The target is a bacterial histidine kinase domain-containing protein.

Target sequence: MRFEREVLAILDREKERLGRELHDGLCQTLAGISALSATLARKLARPGATTDDQTAQTAAADAAAEIALLLNEAIGEARDMARGLGAVGLSEGGLETALADLALDVRHLFRVSCAFACDQPLGRLDPEAERHLFRIAQEAVNNAVAHGKARRIEIRLGAQGGEGVLTVLDNGVGMPESQRPPDGIGLHNMTYRARLIGGRIEVRRRSRGGTTVLCAFPLSGRIDACETP

Starting minibinder: GRLREIMRYLQSLFRDFRRYYRDFQREAGRALELAAELRRVNPSSEEDRARQAWLVRELQRSIRELERIADKMQRVLEAIMRAMEELAQ

A model of the two together, with the target as the first chain:
């Protein structure tokens, strides 16, 4: 009864958001891309345009760049919808299922090797803890792809010394330990989320390149109310 | 019971939506590769111009596939909404 009502409340909240994001965001962006590609195709089909090759080359390259920009926007909009699907996955199958799905999405979206391994089953955690842990994993993966240029990522979930451990390893360029990233927001957000569940974040640069993000968190007891009430 | 059957149906619809989301991301990656290649073509010969035209046609095909996938996502979302309305009754 309680699980079913909780799932229904999540689904009700997310259905309106998914509908708006699909219709108002993604479909409109695709229509823009379609219009640009049709315009480009017509320009390239015109006879005689080749006598002004430098201008035509620049216009075609500019159109291709604009299409790529809009495609990246469409991918971002689809990724935002997946945030809602992640919440449904957490409610249905728990953190392990959601992390496995994240690894699949990373492989499909970025053409990056990404694997999920669960060293020791943890069972179901408090729903808030599962959500924060999933968001930490998402942020660590985004950093590895966007900033680290990783070609290989590993997401691990397990237990060590009575604590739960979430680890995200990559083989990118690594994060400077003595510097915060220029945006700084990603590490701050991960640290904040870890504190909300009574855990901690460790970020280490690997000696052969890449980054390890480790979140240690309690397995027993509930995470009490945070200071924001 | 009826509640359990509708919940299983909803779960299958969300799995379909996630599958179409993955299909969309994969196809968008192909479209990005085509756009990147098109940007790099320097059409100084008839062969280069033919390559450019071919890339634009392939990009248009990929964009149409993205639209078809988005339509499938929309139809599944509509089915989810109808199933949620049945639960409310």
């Amino acid at each position: 009864m309680r699980f079913e009502r909780e799932v229904l409340a999540i689904l009700d909240r997310e259905k309106e958001r998914l509908g708006r994001e699909l219709h108002d965001g993604l479909c409109q962006t695709l229509a823009g891309i379609s219009a640009l590609s049709a315009t480009l195709a017509r320009k390239l089909a015109r006879p005689g345009a080749t006598t002004d090759d430098q201008t035509a080359q620049t216009a075609a390259a500019d159109a291709a760049a604009e299409i790529a920009l809009l495609l990246n926007e469409a991918i971002g909009e689809a990724r935002d919808m997946a945030r809602g699907l992640g919440a449904v996955g957490l409610s249905e199958g728990g953190l392990e299922t959601a992390l496995a799905d994240l690894a699949l999405d990373v492989r499909h979206l970025f053409r990056v090797s990404c694997a999920f391994a669960c060293d020791q089953p943890l069972g179901r955690l408090d729903p808030e803890a599962e959500r924060h842990l999933f968001r930490i994993a998402q942020e660590a993966v985004n950093n590895a792809v966007a900033h680290g240029k990783a070609r290989r990522i590993e997401i691990r979930l397990g237990a060590q010394g009575g604590e739960g451990v979430l680890t995200v390893l990559d083989n990118g360029v690594g994060m400077p330990e003595s510097q915060r990233p220029p945006d700084g927001i990603g590490l701050h957000n991960m640290t904040y989320r870890a504190r909300l569940i009574g855990g901690r974040i460790e970020v280490r640069r690997r000696s052969r390149g890449g980054t390890t993000v480790l979140c240690a968190f309690p397995l027993s007891g509930r995470i009490d109310a945070c200071e924001t009430p | 019971g009826r509640l359990r059957e509708i919940m299983r149906y909803l779960q299958s619809l969300f799995r379909d939506f996630r599958r179409y989301y993955r299909d969309f991301q994969r196809e968008a990656g192909r479209a990005l590769e085509l756009a990147a290649e098109l940007r790099r073509v320097n059409p100084s010969s008839e062969e280069d111009r033919a390559r450019q035209a071919w890339l634009v046609r392939e990009l248009q095909r990929s964009i149409r596939e993205l639209e078809r996938i988005a339509d499938k996502m929309q139809r599944v979302l509509e089915a989810i909404m109808r199933a949620m309305e049945e639960l409310a009754q």

Every complex described here is a computed model, and every binding outcome is a prediction, not a measurement.

## Design 1

Problem: In the starting binder, the first parent, Ala28 touches target Ile75, Ala70 grazes target Leu22, Cys27 and Leu30, and Leu77 meets target Leu18. Would swapping the parent for the Ala28Met, Ala70Ser, Leu77Ile variant improve predicted binding?

Solution: No, a large setback. The binder cannot be placed confidently. Methionine may crowd a close approach between helices, but no mutation is tested alone.

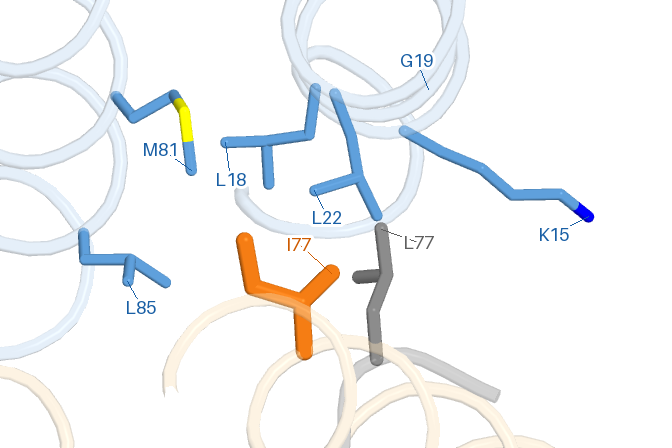
Leu77Ile, with the old side chain gray, the new one orange and target residues, including Leu18 and Leu22, blue. Only one of the repeated predictions is pictured each time, with dashes for its possible hydrogen bonds; the text goes by what most predictions agree on, which may be fewer bonds.

## Design 2

Problem: Binder Tyr21 rests on target Ala78 and Ala82, while Arg22 forms a salt bridge with target Asp105 and touches His108. Suppose someone swaps in Tyr21Lys and Arg22Gly. Is that an upgrade?

Solution: No, a predicted downgrade. Lys21 keeps only target Ala82, and Gly22 makes no steady contact. Lost ring packing, lost charge pairing and glycine's tendency to loosen helices could all contribute.

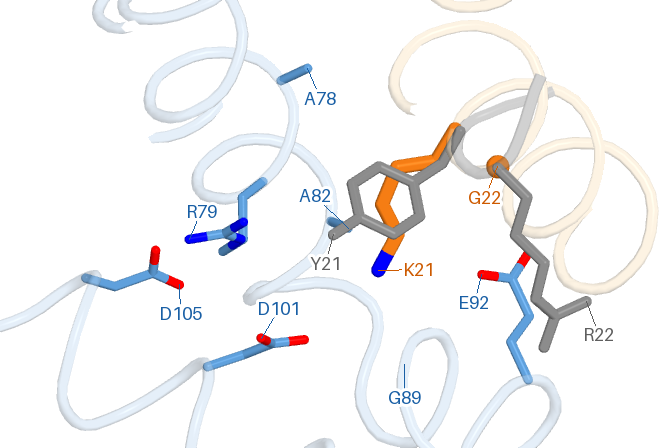
Tyr21Lys and Arg22Gly, with target Ala78, Ala82 and Asp105.

## Design 3

Problem: Binder Arg15 has no steady target contact, and Leu66 lies against target Leu30. Is Arg15Lys with Leu66Asn harmful or helpful?

Solution: Very harmful, the prediction says, and no reliable binding arrangement emerges. Leu66Asn is the likelier cause, since it puts a polar amide against a hydrocarbon side chain.

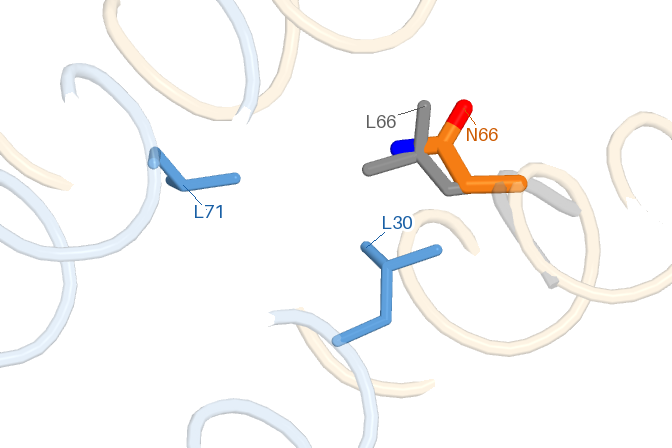
Leu66Asn laid onto the parent's pose, beside target Leu30 and Leu71.

## Design 4

Problem: Binder Gln11, Leu59 and Leu77 touch target Glu92, Ile67 and Leu18, respectively. Would a variant with Gln11Ala, Leu59Tyr and Leu77Asn improve on the parent?

Solution: No, a major predicted setback. The binder's placement becomes uncertain. Tyrosine may be too bulky beside target Ile67, though the three effects cannot be separated.

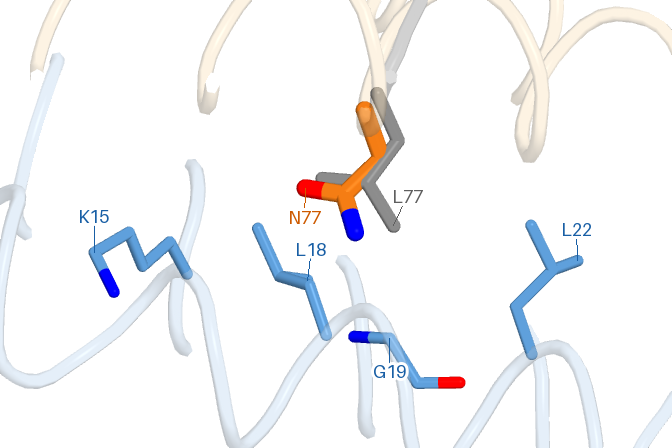
Leu77Asn overlaid on the parent's pose, near target Lys15, Leu18 and Leu22.

## Design 5

Problem: Binder Gln52 sits against target Leu44, and Leu59 against target Ile67. Suppose Gln52Val and Leu59His go in. Is that an upgrade?

Solution: No, a steep predicted downgrade, with no dependable model of the complex. Histidine's polar ring may suit target Ile67 poorly, and valine may weaken the binder's second helix.

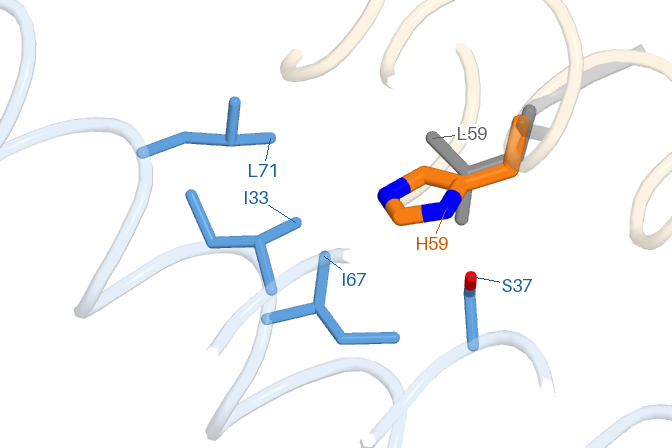
Leu59His laid onto the parent's pose, among target Ile33, Ile67 and Leu71.

## Design 6

Problem: Binder Leu59 contacts target Ile67, and Leu87, near the binder's end, contacts target Leu8. Is Leu59Phe with Leu87Pro harmful or helpful?

Solution: Very harmful, by prediction. Phe59 reaches target Ile33, Ser37, Ile67 and Leu71, but Pro87 loses its contact, and binder Gln25 loses a hydrogen bond to the backbone of target Ile75. Proline probably disrupts the helix end, and the larger ring may displace its neighbors.

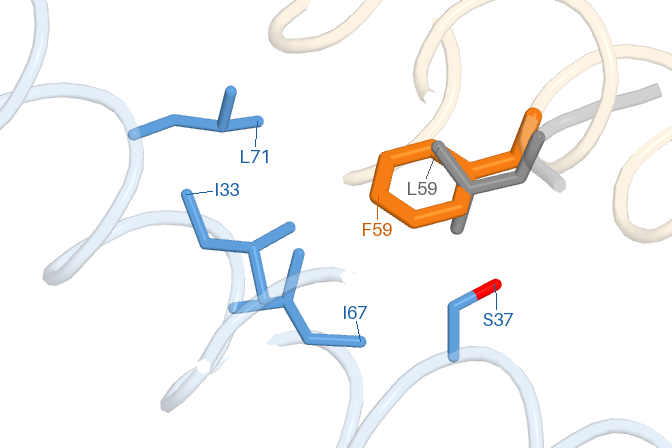
Leu59Phe among target Ile33, Ser37, Ile67 and Leu71.

## Design 7

Problem: Binder Gln25 hydrogen-bonds to the backbone of target Ile75 and touches Leu109. Binder Leu38 meets target Ala64, and Ile63 meets target Ile33 and Ser34. Would Gln25Arg, Leu38Tyr and Ile63Arg improve the parent?

Solution: No, a severe computed setback. No trustworthy placement is found. One plausible cause is forcing charged Arg63 against hydrophobic target Ile33.

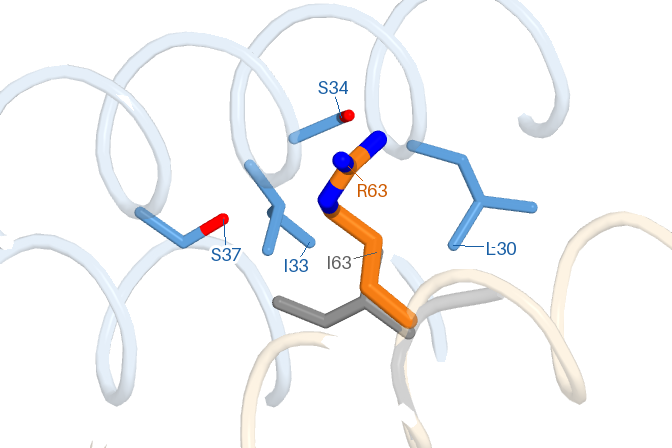
Ile63Arg overlaid on the parent's pose, beside target Ile33 and Ser34.

## Design 8

Problem: Binder Leu3 touches target Glu4, and Phe24 nestles among target Leu26, Leu30, Ala74 and Ala78. Suppose someone introduces Leu3Ala and Phe24Glu. Is that an upgrade?

Solution: No, a large predicted downgrade, leaving the binding geometry unresolved. Burying a carboxylate in the nonpolar hollow that phenylalanine fills is probably costly.

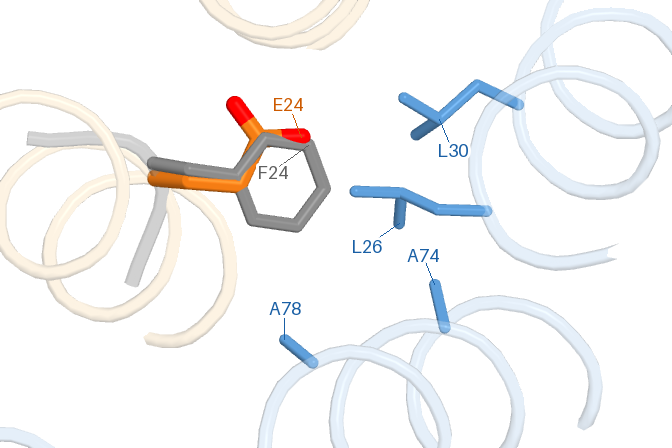
Phe24Glu with target Leu26, Leu30, Ala74 and Ala78.

## Design 9

Problem: Binder Gln11 touches target Glu92, and binder Met81 lies along target Lys15. Is Gln11Arg with Met81Tyr harmful or helpful?

Solution: Helpful, according to the prediction, and this design becomes the parent. Arg11 forms a salt bridge with target Glu92 and reaches Phe3. Binder Tyr81 stays on target Lys15, and binder Met84 gains target Val7. The charge pair and the broad tyrosine ring may each contribute.

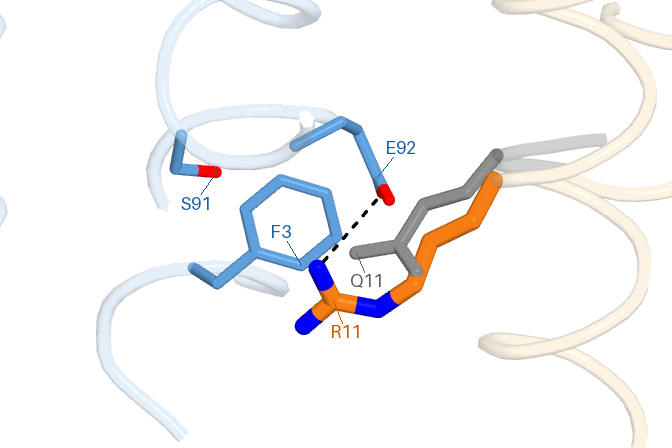
Gln11Arg with target Phe3, Ser91 and Glu92.

## Design 10

Problem: In the new parent, Gln25 only brushes the target around Ile75 and Leu109, and Gln74 skims target Leu22 and His23. Would the Gln25Leu, Gln74Asn variant be an improvement?

Solution: No, the predicted change is lateral, so the parent stays. Leu25 rests on target Ile75, Asp105 and Leu109, while Asn74 grazes target Cys27 and Met81. Neither glutamine seems essential.

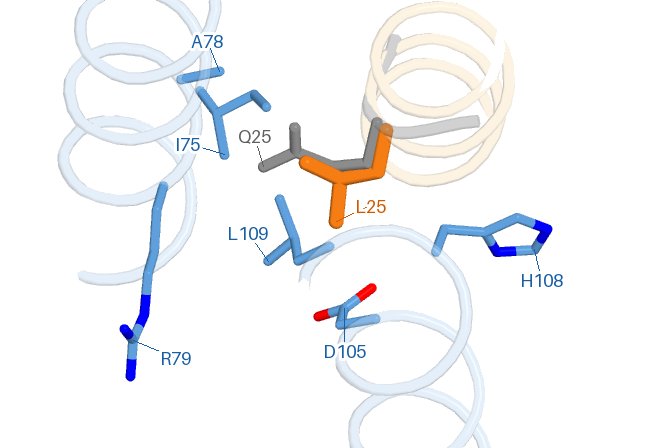
Gln25Leu near target Ile75, Asp105 and Leu109.

## Design 11

Problem: Binder Arg39 lies over target Ala64 and Ala65, and Ile63 over target Ile33 and Ser34. Suppose Arg39His and Ile63Val are swapped in. Is that an upgrade?

Solution: No, a computed downgrade. His39 shifts to target Ala61, hydrogen-bonding to its backbone, and Val63 keeps the same partners. Binder Met73 and Met84 lose target Met81 and Val7, respectively. Thinner packing may outweigh the new bond.

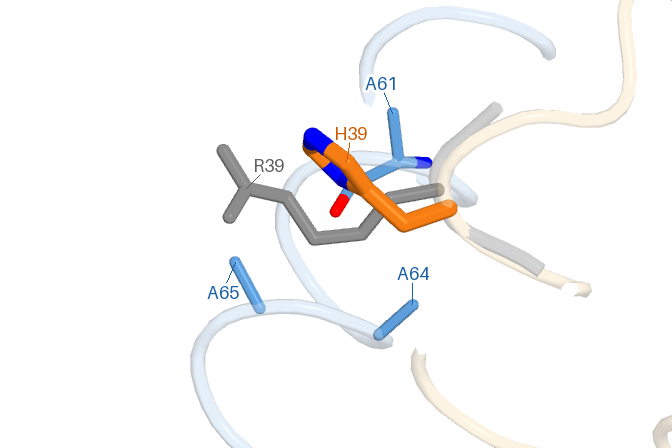
Arg39His with target Ala61, Ala64 and Ala65.

## Design 12

Problem: Binder Phe24 sits among target Leu26, Leu30, Ala74 and Ala78, and Gln52 touches target Leu44. Is Phe24Met with Gln52Asn harmful or helpful?

Solution: Strongly harmful in the prediction, with no convincing docked position. Hydrophobicity alone may not replace the ring's shape, although the shorter Asn52 could also be responsible.

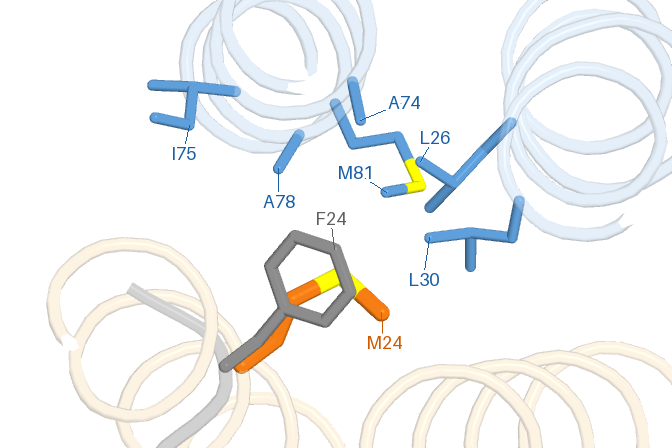
Phe24Met among target Leu26, Leu30, Ala74 and Ala78.

## Design 13

Problem: Binder Ile63 contacts target Ile33 and Ser34, while Glu85 has no steady target partner. Would Ile63Ser with Glu85Tyr improve on the parent?

Solution: No, a predicted setback. Binder Ser63 and Glu67 both hydrogen-bond to target Ser34, and Tyr85 just reaches target Lys15 and Glu16. These bonds apparently fail to repay the lost packing against target Ile33.

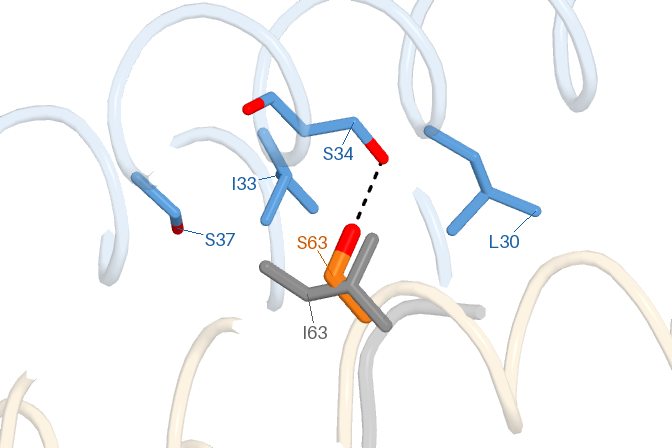
Ile63Ser beside target Ile33, Ser34 and Ser37.

## Design 14

Problem: Binder Leu66 leans on target Leu30, and Met73 on target Met81. Suppose someone makes Leu66Val and Met73Ile. Is that an upgrade?

Solution: No, a sharp predicted downgrade. Val66 still touches target Leu30, but binder Phe24 and Glu67 no longer do, and Ile73 has no steady contact. Both replacements are beta-branched with less reach, which may loosen the helix and its packing.

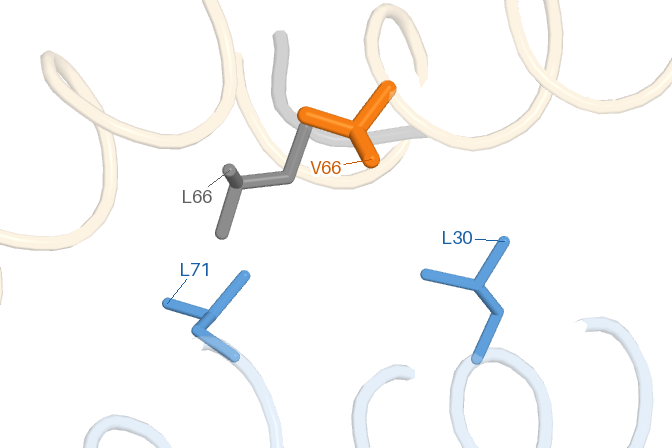
Leu66Val with target Leu30 and Leu71.

## Design 15

Problem: Binder Arg18 forms a salt bridge with target Asp101, Leu32 touches target Ala68, Leu71 and Asn72, and Leu38 meets target Ala64. Are Arg18Gln, Leu32Phe and Leu38Gln together harmful or helpful?

Solution: Very harmful, as computed. The modelled complex is too uncertain to read contacts from. A missing charge pair, crowding at position 32 and added polarity at 38 are all possible causes.

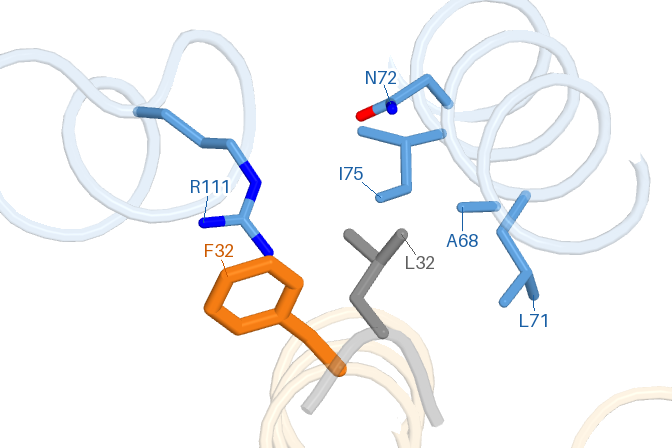
Leu32Phe laid onto the parent's pose, near target Ala68, Leu71 and Asn72.

## Design 16

Problem: Binder Ser44, in the loop, has no steady target contact. Val56 touches target Leu40, Ala41 and Leu44, and in this parent Leu77 touches target Met81. Would the Ser44Arg, Val56Ala, Leu77Glu variant improve predicted binding?

Solution: Yes, a predicted improvement, and all three mutations are kept. Arg44 makes no steady contact, Ala56 retains target Ala41, and Glu77 lies against target Met81 and Leu85. Binder Phe24, Leu38 and Ala53 gain target Ile75, Leu40 and Leu44, respectively. The smaller alanine may let the helices settle closer, but no mutation is isolated, and the contacts do not explain why glutamate is tolerated beside nonpolar residues.

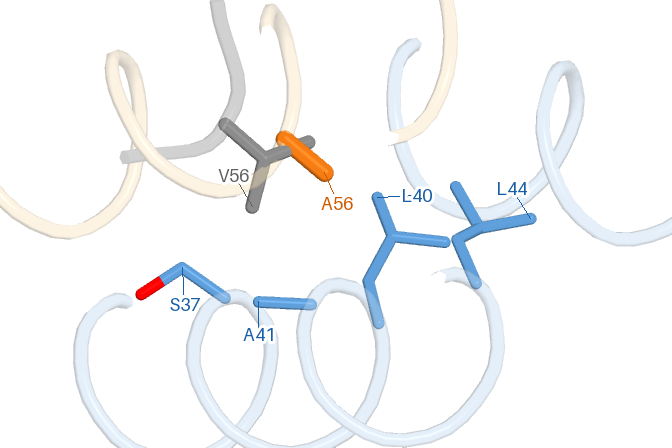
Val56Ala with target Leu40, Ala41 and Leu44.

## What the predictions favor

Design 16 is the best overall by prediction, carrying Gln11Arg, Ser44Arg, Val56Ala, Leu77Glu and Met81Tyr.

Final sequence: GRLREIMRYLRSLFRDFRRYYRDFQREAGRALELAAELRRVNPRSEEDRARQAWLARELQRSIRELERIADKMQRVEEAIYRAMEELAQ

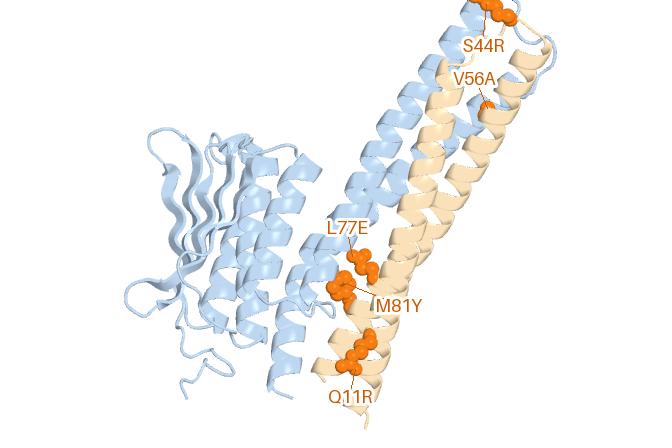
The final complex, with the target pale blue, the binder pale orange and side chains that differ from the start as orange spheres.

The predictions favor two binder helices laying a long, mostly nonpolar face against the target's helices. Because every design combines mutations, preferences at single positions are inferences.

At the center, they favor aromatic Phe24 among target Leu26, Leu30, Ala74 and Ala78, flanked by full-sized aliphatic side chains: Leu59 on target Ile67, Ile63 on target Ile33, and Leu66 on target Leu30. Every design altering one of these four fares worse, even with a conservative replacement. Binder Tyr21, Leu32, Leu38, Gln52 and Met73 extend the packing and also seem worth keeping.

There is more freedom away from this center. The favored combinations include a small residue at binder position 56, glutamate at 77, tyrosine at 81 beside target Lys15, and arginine at 11, although its salt bridge is not among the final model's contacts.

The predictions argue against charged or polar groups in the nonpolar center, rings at position 59, shortened side chains at 63 and 66, and glycine or proline within the helices. An added hydrogen bond is not expected to make up for poorer packing.